The target was YybR, a putative bacterial transcriptional regulator of the helix-turn-helix type.

Target sequence: MVTITGSGSAQKPGSQEPPALDPYLEGCPTRRVLDRIGDRWTVLIVGALAEGPRRFTEIRRQVAGISQKMLTQTLRGLEQDGLVTRTVYAEVPPRVEYELTEAGSTLREPLKALEQWSIDHFGDIERSWAAFDERGSA

Starting binder, a 68-residue minibinder: MKEELRKILEKYGYPKAFENFYEVFQDFVNFGEPEEYLELLEVILASSPEYADLYRDLIELMREFIAQ

Backbone model:
Amino acid sequence: MVTITGSGSAQKPGSQEPPALDPYLEGCPTRRVLDRIGDRWTVLIVGALAEGPRRFTEIRRQVAGISQKMLTQTLRGLEQDGLVTRTVYAEVPPRVEYELTEAGSTLREPLKALEQWSIDHFGDIERSWAAFDERGSA
Amino acid sequence: MKEELRKILEKYGYPKAFENFYEVFQDFVNFGEPEEYLELLEVILASSPEYADLYRDLIELMREFIAQ
């Protein structure tokens, strides 16, 4: 009698179609997320909520130049994406507060880095605008 | 709505609460939820009887707004 010791482990798992998220593919759903985080109002609103819950008028005062309609639309989008929670307090008087979710809080650092990049490179960009305009007039 | 809200709050002795009430009203209306604000006012009426006259007037104002 011959004893054969074999070791082949079946490797795991045929996942039929792993969810490959690739923003370079047409129709990739993460493009909606990129549209959100590429919006300047998202950057500023996430920053305004960084230190805790805020009421609507507190956010609006901190984000200079945002209209009431734009603030509402951006906050609604952030709530739909699970990045902001809107809480209604049935008090006298009532109040509504907005707060970053855990996921929304993780967005602070990437957006701060982009904001800082824009500040650091603005001088070069401004010179590029001037150079481009001079090329057009020659 | 703004002036009517201010008058109601002055009537019951709460003029300083105007900004809070108007802010919450605008939040619900801007989110397309005016009937949900009416429901909030009704919940507060039921749970806060010492403010019942105030909230009955606020509820009536909000019903008039929705009916427009």

The site on YybR combined a helical face (F56, T57, R60, R61, Q68, K69, T72, Q73, R76), strand residues (R86, V88, Y89, V96, Y98), and loops carrying R55 and A90 to P94. The binder's second helix lay across it, while later residues reached V88, A90 and V92. Every structure and binding outcome here was computed, not measured.

Each variant was compared with the parent sequence, the best design up to that point. Binder residues named below run up to position 55; R55 and all higher numbers belong to the target.

## Positions 23 and 31

Computationally, the binder carrying E23->D + F31->L bound more favorably than the starting design and became the parent sequence. Both positions lay in helix 2. D23 kept the hydrogen bond to target T57 but lost the salt bridge to R55. L31 still met T72, R76 and R86, though not L75 or Y98. Binder E19 gained a salt bridge to R61 as E33 lost one to R86. Neither replacement could be credited alone.

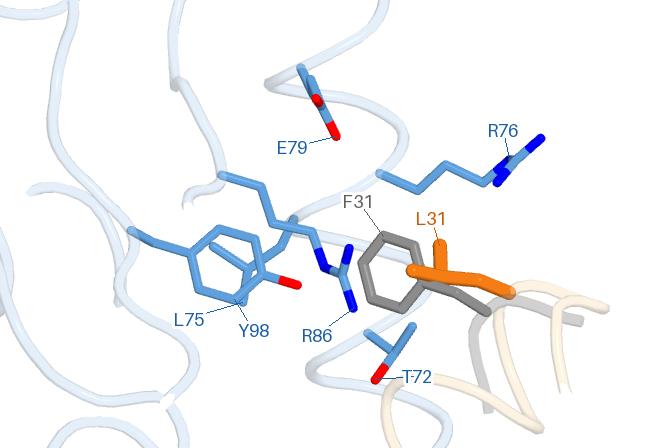
F31->L near target T72, R76 and R86, with the old side chain gray, the new one orange and target residues blue. The close-ups each come from a single predicted structure, whose polar contacts are dashed; the discussion ignores those that don't recur across predictions.

## Position 31

L31->D versus the parent sequence gave the parent a large advantage in predicted binding. Aspartate formed a salt bridge to target R76, but left T72 and R86 and sat close to E79. Lost nonpolar contact and like-charge repulsion probably outweighed the new ion pair.

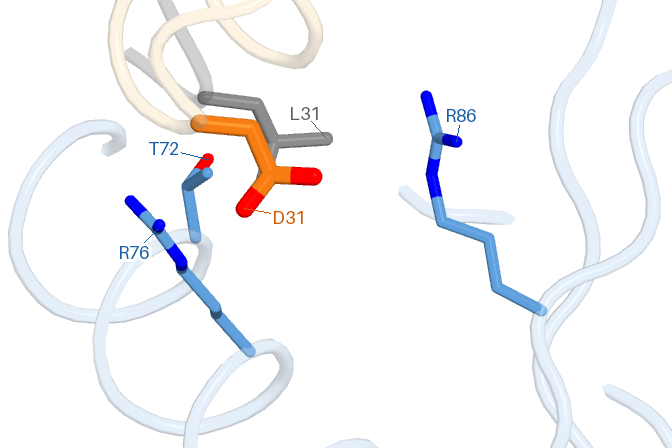
L31->D with target T72, R76 and R86.

## Positions 22 and 31

Predicted affinity for Y22->K + L31->M went down. Neither residue at 22 touched the target steadily, and M31 lost leucine's contact with T72. The E33–R86 salt bridge returned while E19–R61 disappeared. Methionine may have fitted less well, but an indirect effect of K22 remained possible.

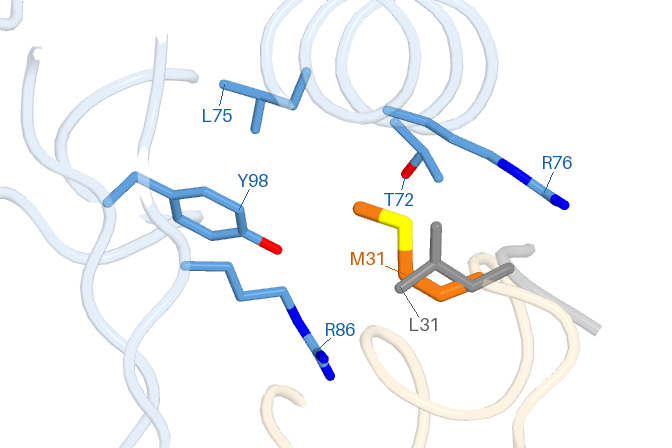
L31->M with target T72, R76 and R86.

## Positions 23 and 27

With D23->T + D27->K, modelled binding was far poorer, and the binder could not be placed reliably. The pair removed D23's hydrogen bond to target T57 and D27's bonds to R86 and Y98. Trading acids for threonine and lysine plausibly clashed with this arginine-rich surface.

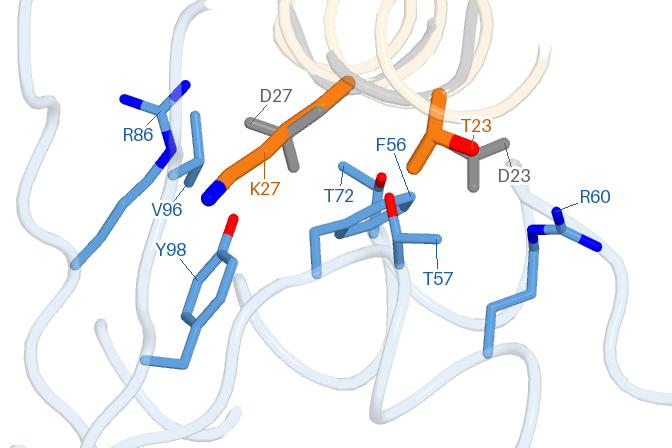
D23->T + D27->K laid onto the parent's pose, with target T57, R86 and Y98.

## Position 27

For D27->E, the predicted advantage went to the parent sequence. Glutamate kept the bonds to target R86 and Y98 and reached F56 instead of V96. However, E19, N20 and D23 lost polar links to R61, R55 and T57, respectively, suggesting that the longer side chain shifted the helix.

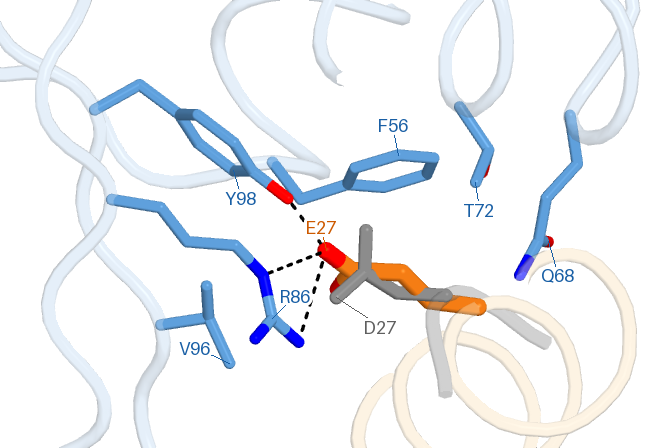
D27->E with target F56, R86 and Y98.

## Position 27 again

Predicted affinity for D27->M fell. Methionine lay against target F56 and V96, giving up the bonds to R86 and Y98, while V24 left P94 and L31 left R86. New links from D23 to Q68 and E33 to R86 apparently did not compensate.

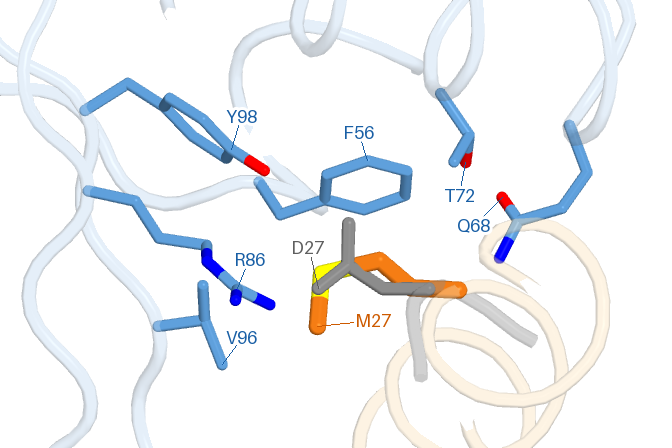
D27->M with target F56, R86, V96 and Y98.

## Positions 26 and 27

Computationally, Q26->D + D27->E bound less favorably than the parent sequence. D26 hydrogen-bonded to target Q68, which glutamine had only grazed, and E27 retained R86 and Y98. As with E27 alone, the E19–R61 and D23–T57 links were lost, and here N30 also left T72.

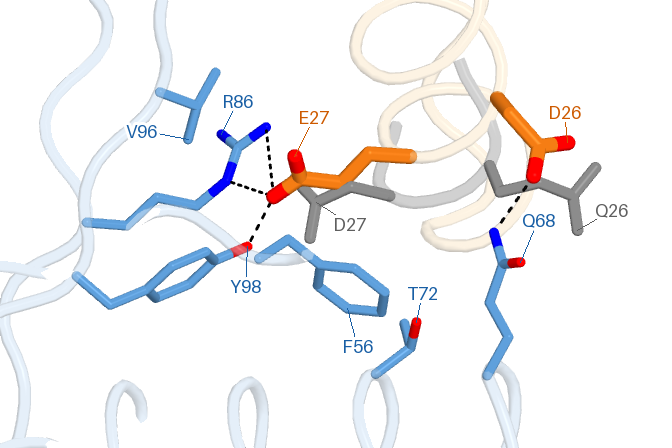
Q26->D + D27->E with target Q68, R86 and Y98.

## Position 55

Y55->F had the advantage in predicted binding and became the parent sequence. Both rings rested against target V92 from helix 4. Dropping the hydroxyl may have suited that nonpolar neighbor, but the unchanged contact did not explain the gain.

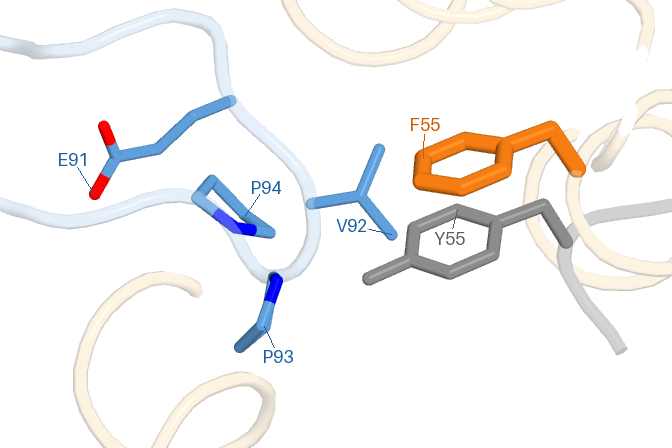
Y55->F beside target V92 and its loop.

## Back to position 27

Predicted affinity for D27->L went up, and leucine joined the parent sequence. It exchanged the bonds to target R86 and Y98 for contact with F56, T72 and V96. E19 and D23 gained salt bridges to R60, and D23 a backbone-mediated hydrogen bond with Q68, although V24, Q26 and L31 lost some contact. Since methionine had not helped, leucine's shape probably mattered as well as its hydrophobicity.

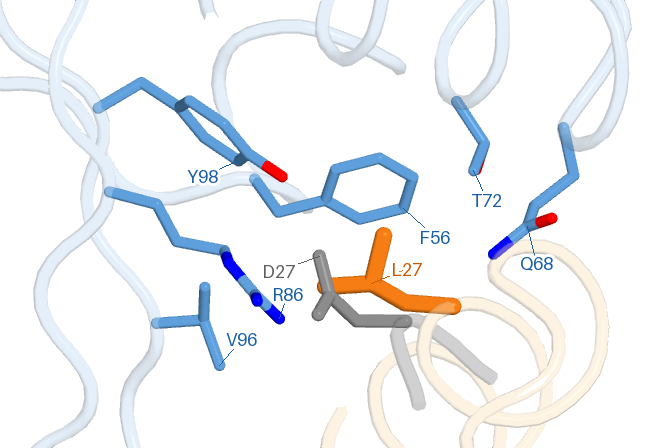
D27->L with target F56, T72 and V96.

## Positions 19 and 51

The binder carrying E19->P + Y51->F bound less well in the models. Proline abandoned E19's contact with target T57 and its salt bridges to R60 and R61, and D23 lost its T57 hydrogen bond. Loop residue 51 still touched V92, making proline the likelier cause, though it was not isolated.

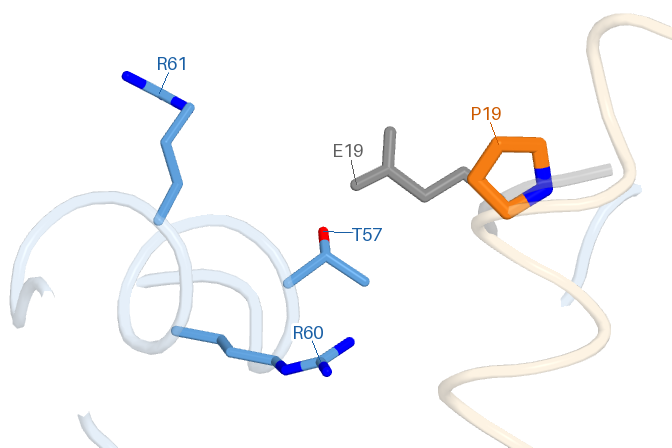
E19->P with target T57, R60 and R61.

## Position 40

Against L40->F, the parent sequence held a large predicted advantage. From helix 3, phenylalanine kept leucine's contacts with target V88, A90 and P94 and added Y89. The contacts did not explain the drop; the ring may have crowded the interface or the binder's core.

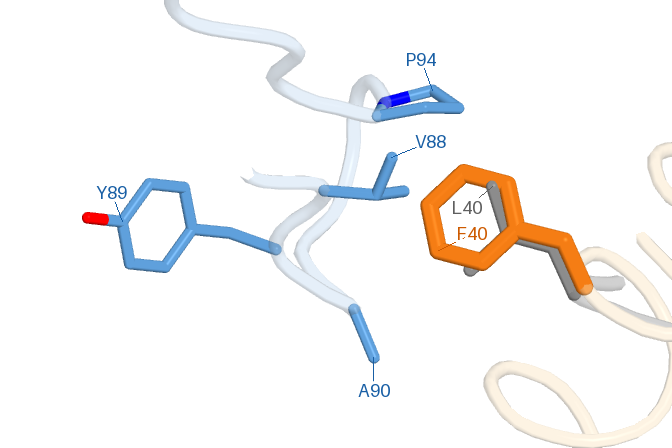
L40->F with target V88, Y89, A90 and P94.

## Positions 27 and 30

Predicted affinity for L27->I + N30->Q fell sharply. I27 kept target F56 and V96 but lost T72. Q30 touched K69 and T72, without asparagine's hydrogen bonds to Q68 and Q73. Either the altered branching or the longer amide could have spoiled the fit.

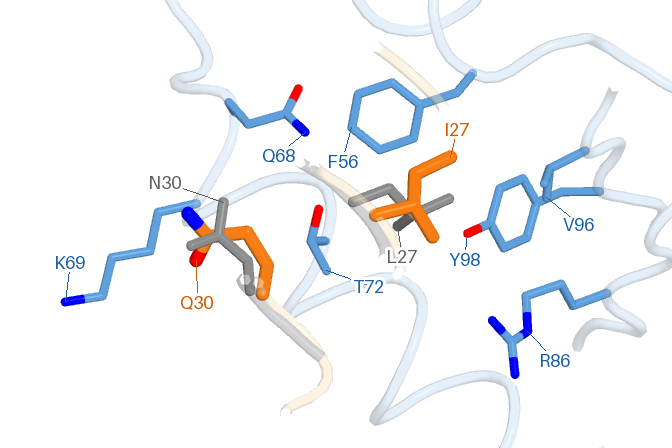
L27->I + N30->Q with target F56, Q68, K69 and T72.

## Position 48

Computationally, S48->A bound comparably to the parent sequence, which was retained. This loop position only brushed target V92 with either residue, so the hydroxyl seemed to contribute little.

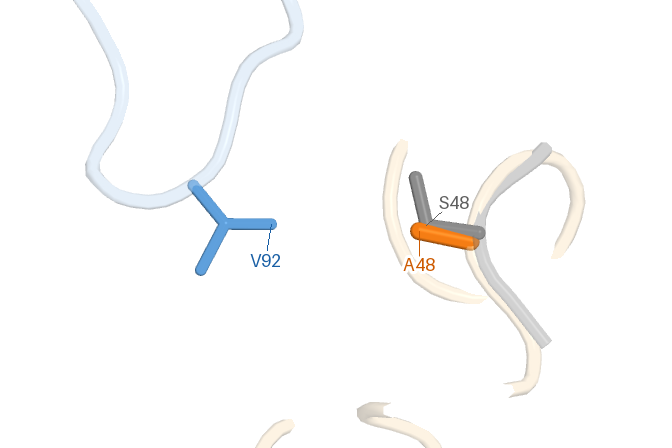
S48->A near target V92.

## Position 23

For D23->H, predicted binding strongly favored the parent sequence. Histidine kept contact with target F56 but lost the bonds to T57, R60 and Q68, and E19 lost R61. A bulkier, mostly neutral ring apparently could not replace the compact carboxylate.

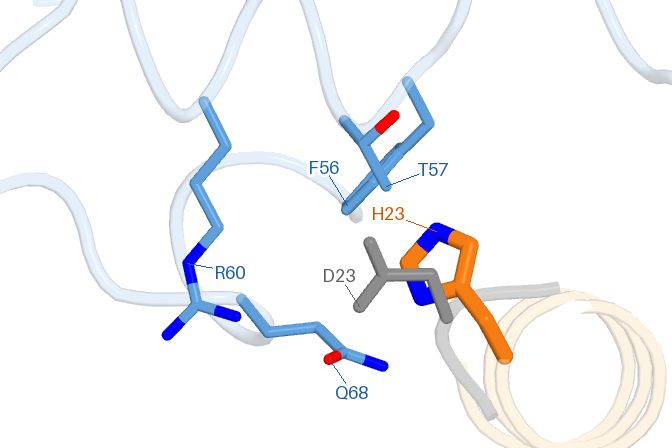
D23->H with target F56, T57, R60 and Q68.

## Position 47

Predicted affinity for S47->T stayed about the same, and serine was kept. Both side chains, in helix 3, made only glancing contact with target A90, presumably leaving the extra methyl little to do.

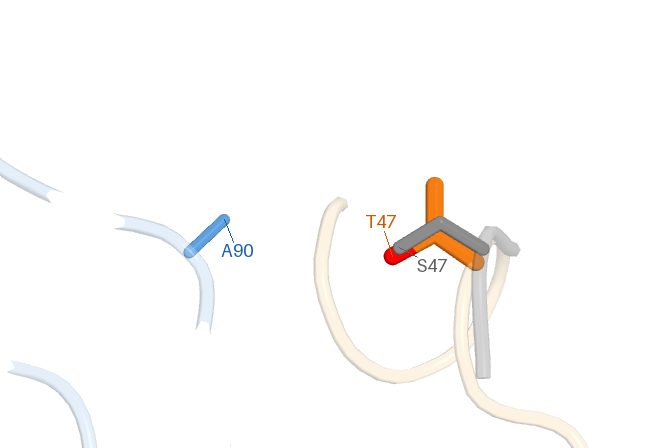
S47->T near target A90.

## Position 27 revisited

Modelled binding of L27->W was weaker than the parent's. Tryptophan left target V96 but reached L71, L75 and Y98, hydrogen-bonding to the last. Meanwhile E19 lost T57, R60 and R61. The large ring seemed to gain local contact by displacing the earlier part of the helix.

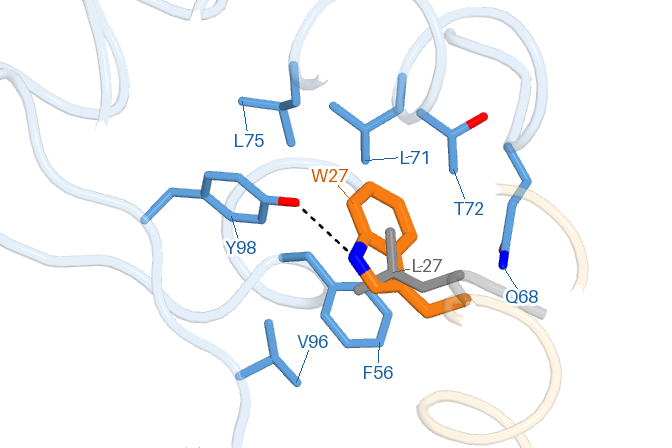
L27->W with target F56, L71, L75 and Y98.

## Positions 30 and 31

N30->R + L31->F left the parent sequence with a large predicted advantage. R30 still bonded to target Q68 but lost T72 and Q73, while F31 touched T72 and R76 as leucine had. E19 again lost its partners, perhaps through added bulk at either position.

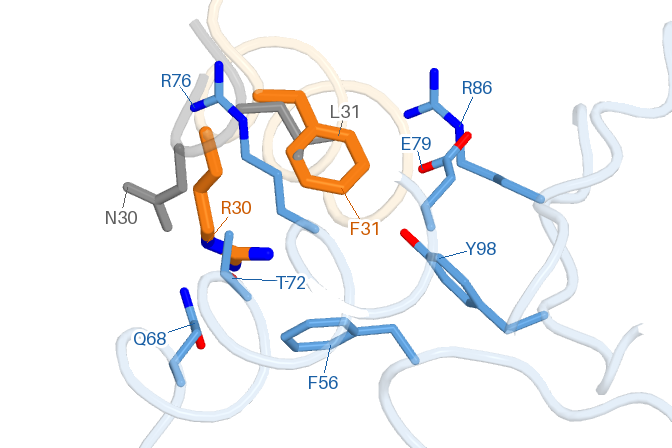
N30->R + L31->F with target Q68, T72 and R76.

## Positions 27 and 31

Predicted affinity for L27->F + L31->F dropped steeply. F27 traded target T72 for R86 and Y98, and F31 added R86. Once more E19 lost T57, R60 and R61, consistent with larger side chains unseating the helix.

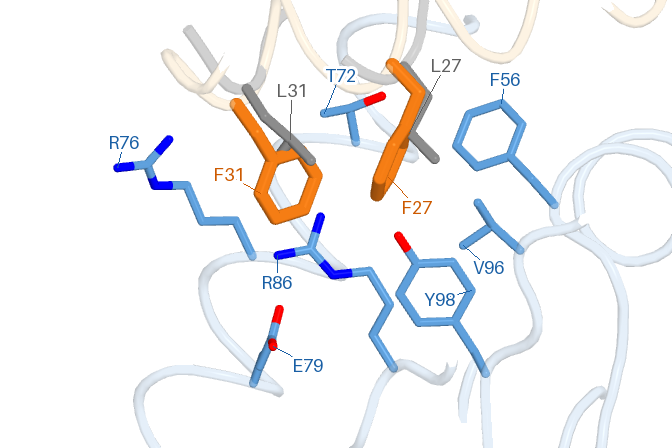
L27->F + L31->F with target F56, T72, R86 and Y98.

## Position 44

Computationally, I44->H bound far less favorably, and no dependable binding arrangement emerged. Isoleucine had lain against target A90 and P94 from helix 3, a nonpolar patch that probably offered a polar ring little.

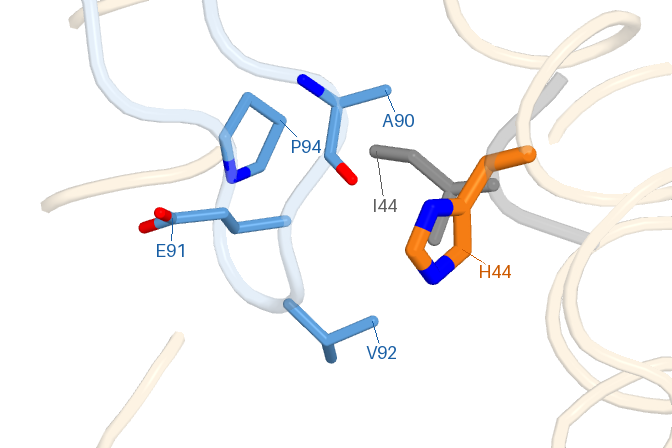
I44->H with target A90, V92 and P94.

## What the target favors

The best design carried E23->D + D27->L + F31->L + Y55->F. Its predicted binding was far better than the starting design's, with a confidently modelled interface.

Final binder: MKEELRKILEKYGYPKAFENFYDVFQLFVNLGEPEEYLELLEVILASSPEYADLFRDLIELMREFIAQ

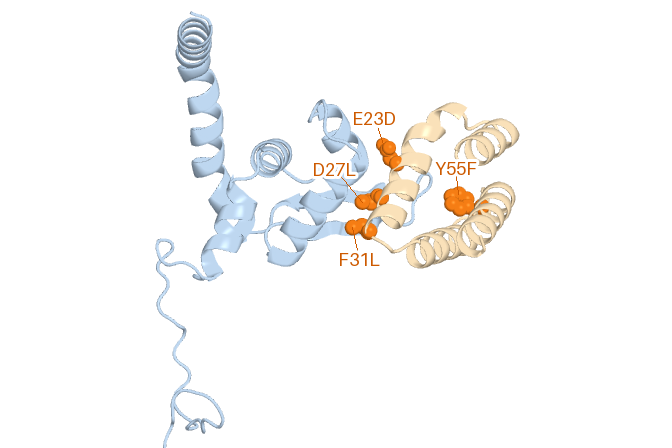
The final complex, with the target pale blue, the binder pale orange and side chains that differ from the start as orange spheres.

The predictions favored acids at binder positions 19 and 23, facing target T57, R60 and R61. Further along helix 2, they favored leucine at 27 against F56, T72 and V96, leucine at 31 against T72 and R76, and asparagine at 30 bonding to Q68 and Q73, although N30 was only changed in pairs.

Around target V88 to P94, they favored aliphatic L40 and I44, with phenylalanine at 55 beside V92. Binder N20, F21, V24 and F28 also contacted the target but were never varied, while 47 and 48 tolerated small changes.

The predictions argued against aspartate at 31, histidine at 23 or 44, and large rings at 27 or 40. Extra local contacts, or keeping the salt bridge from position 27, mattered less than a fit that appeared to seat the whole helix with its acids still engaged.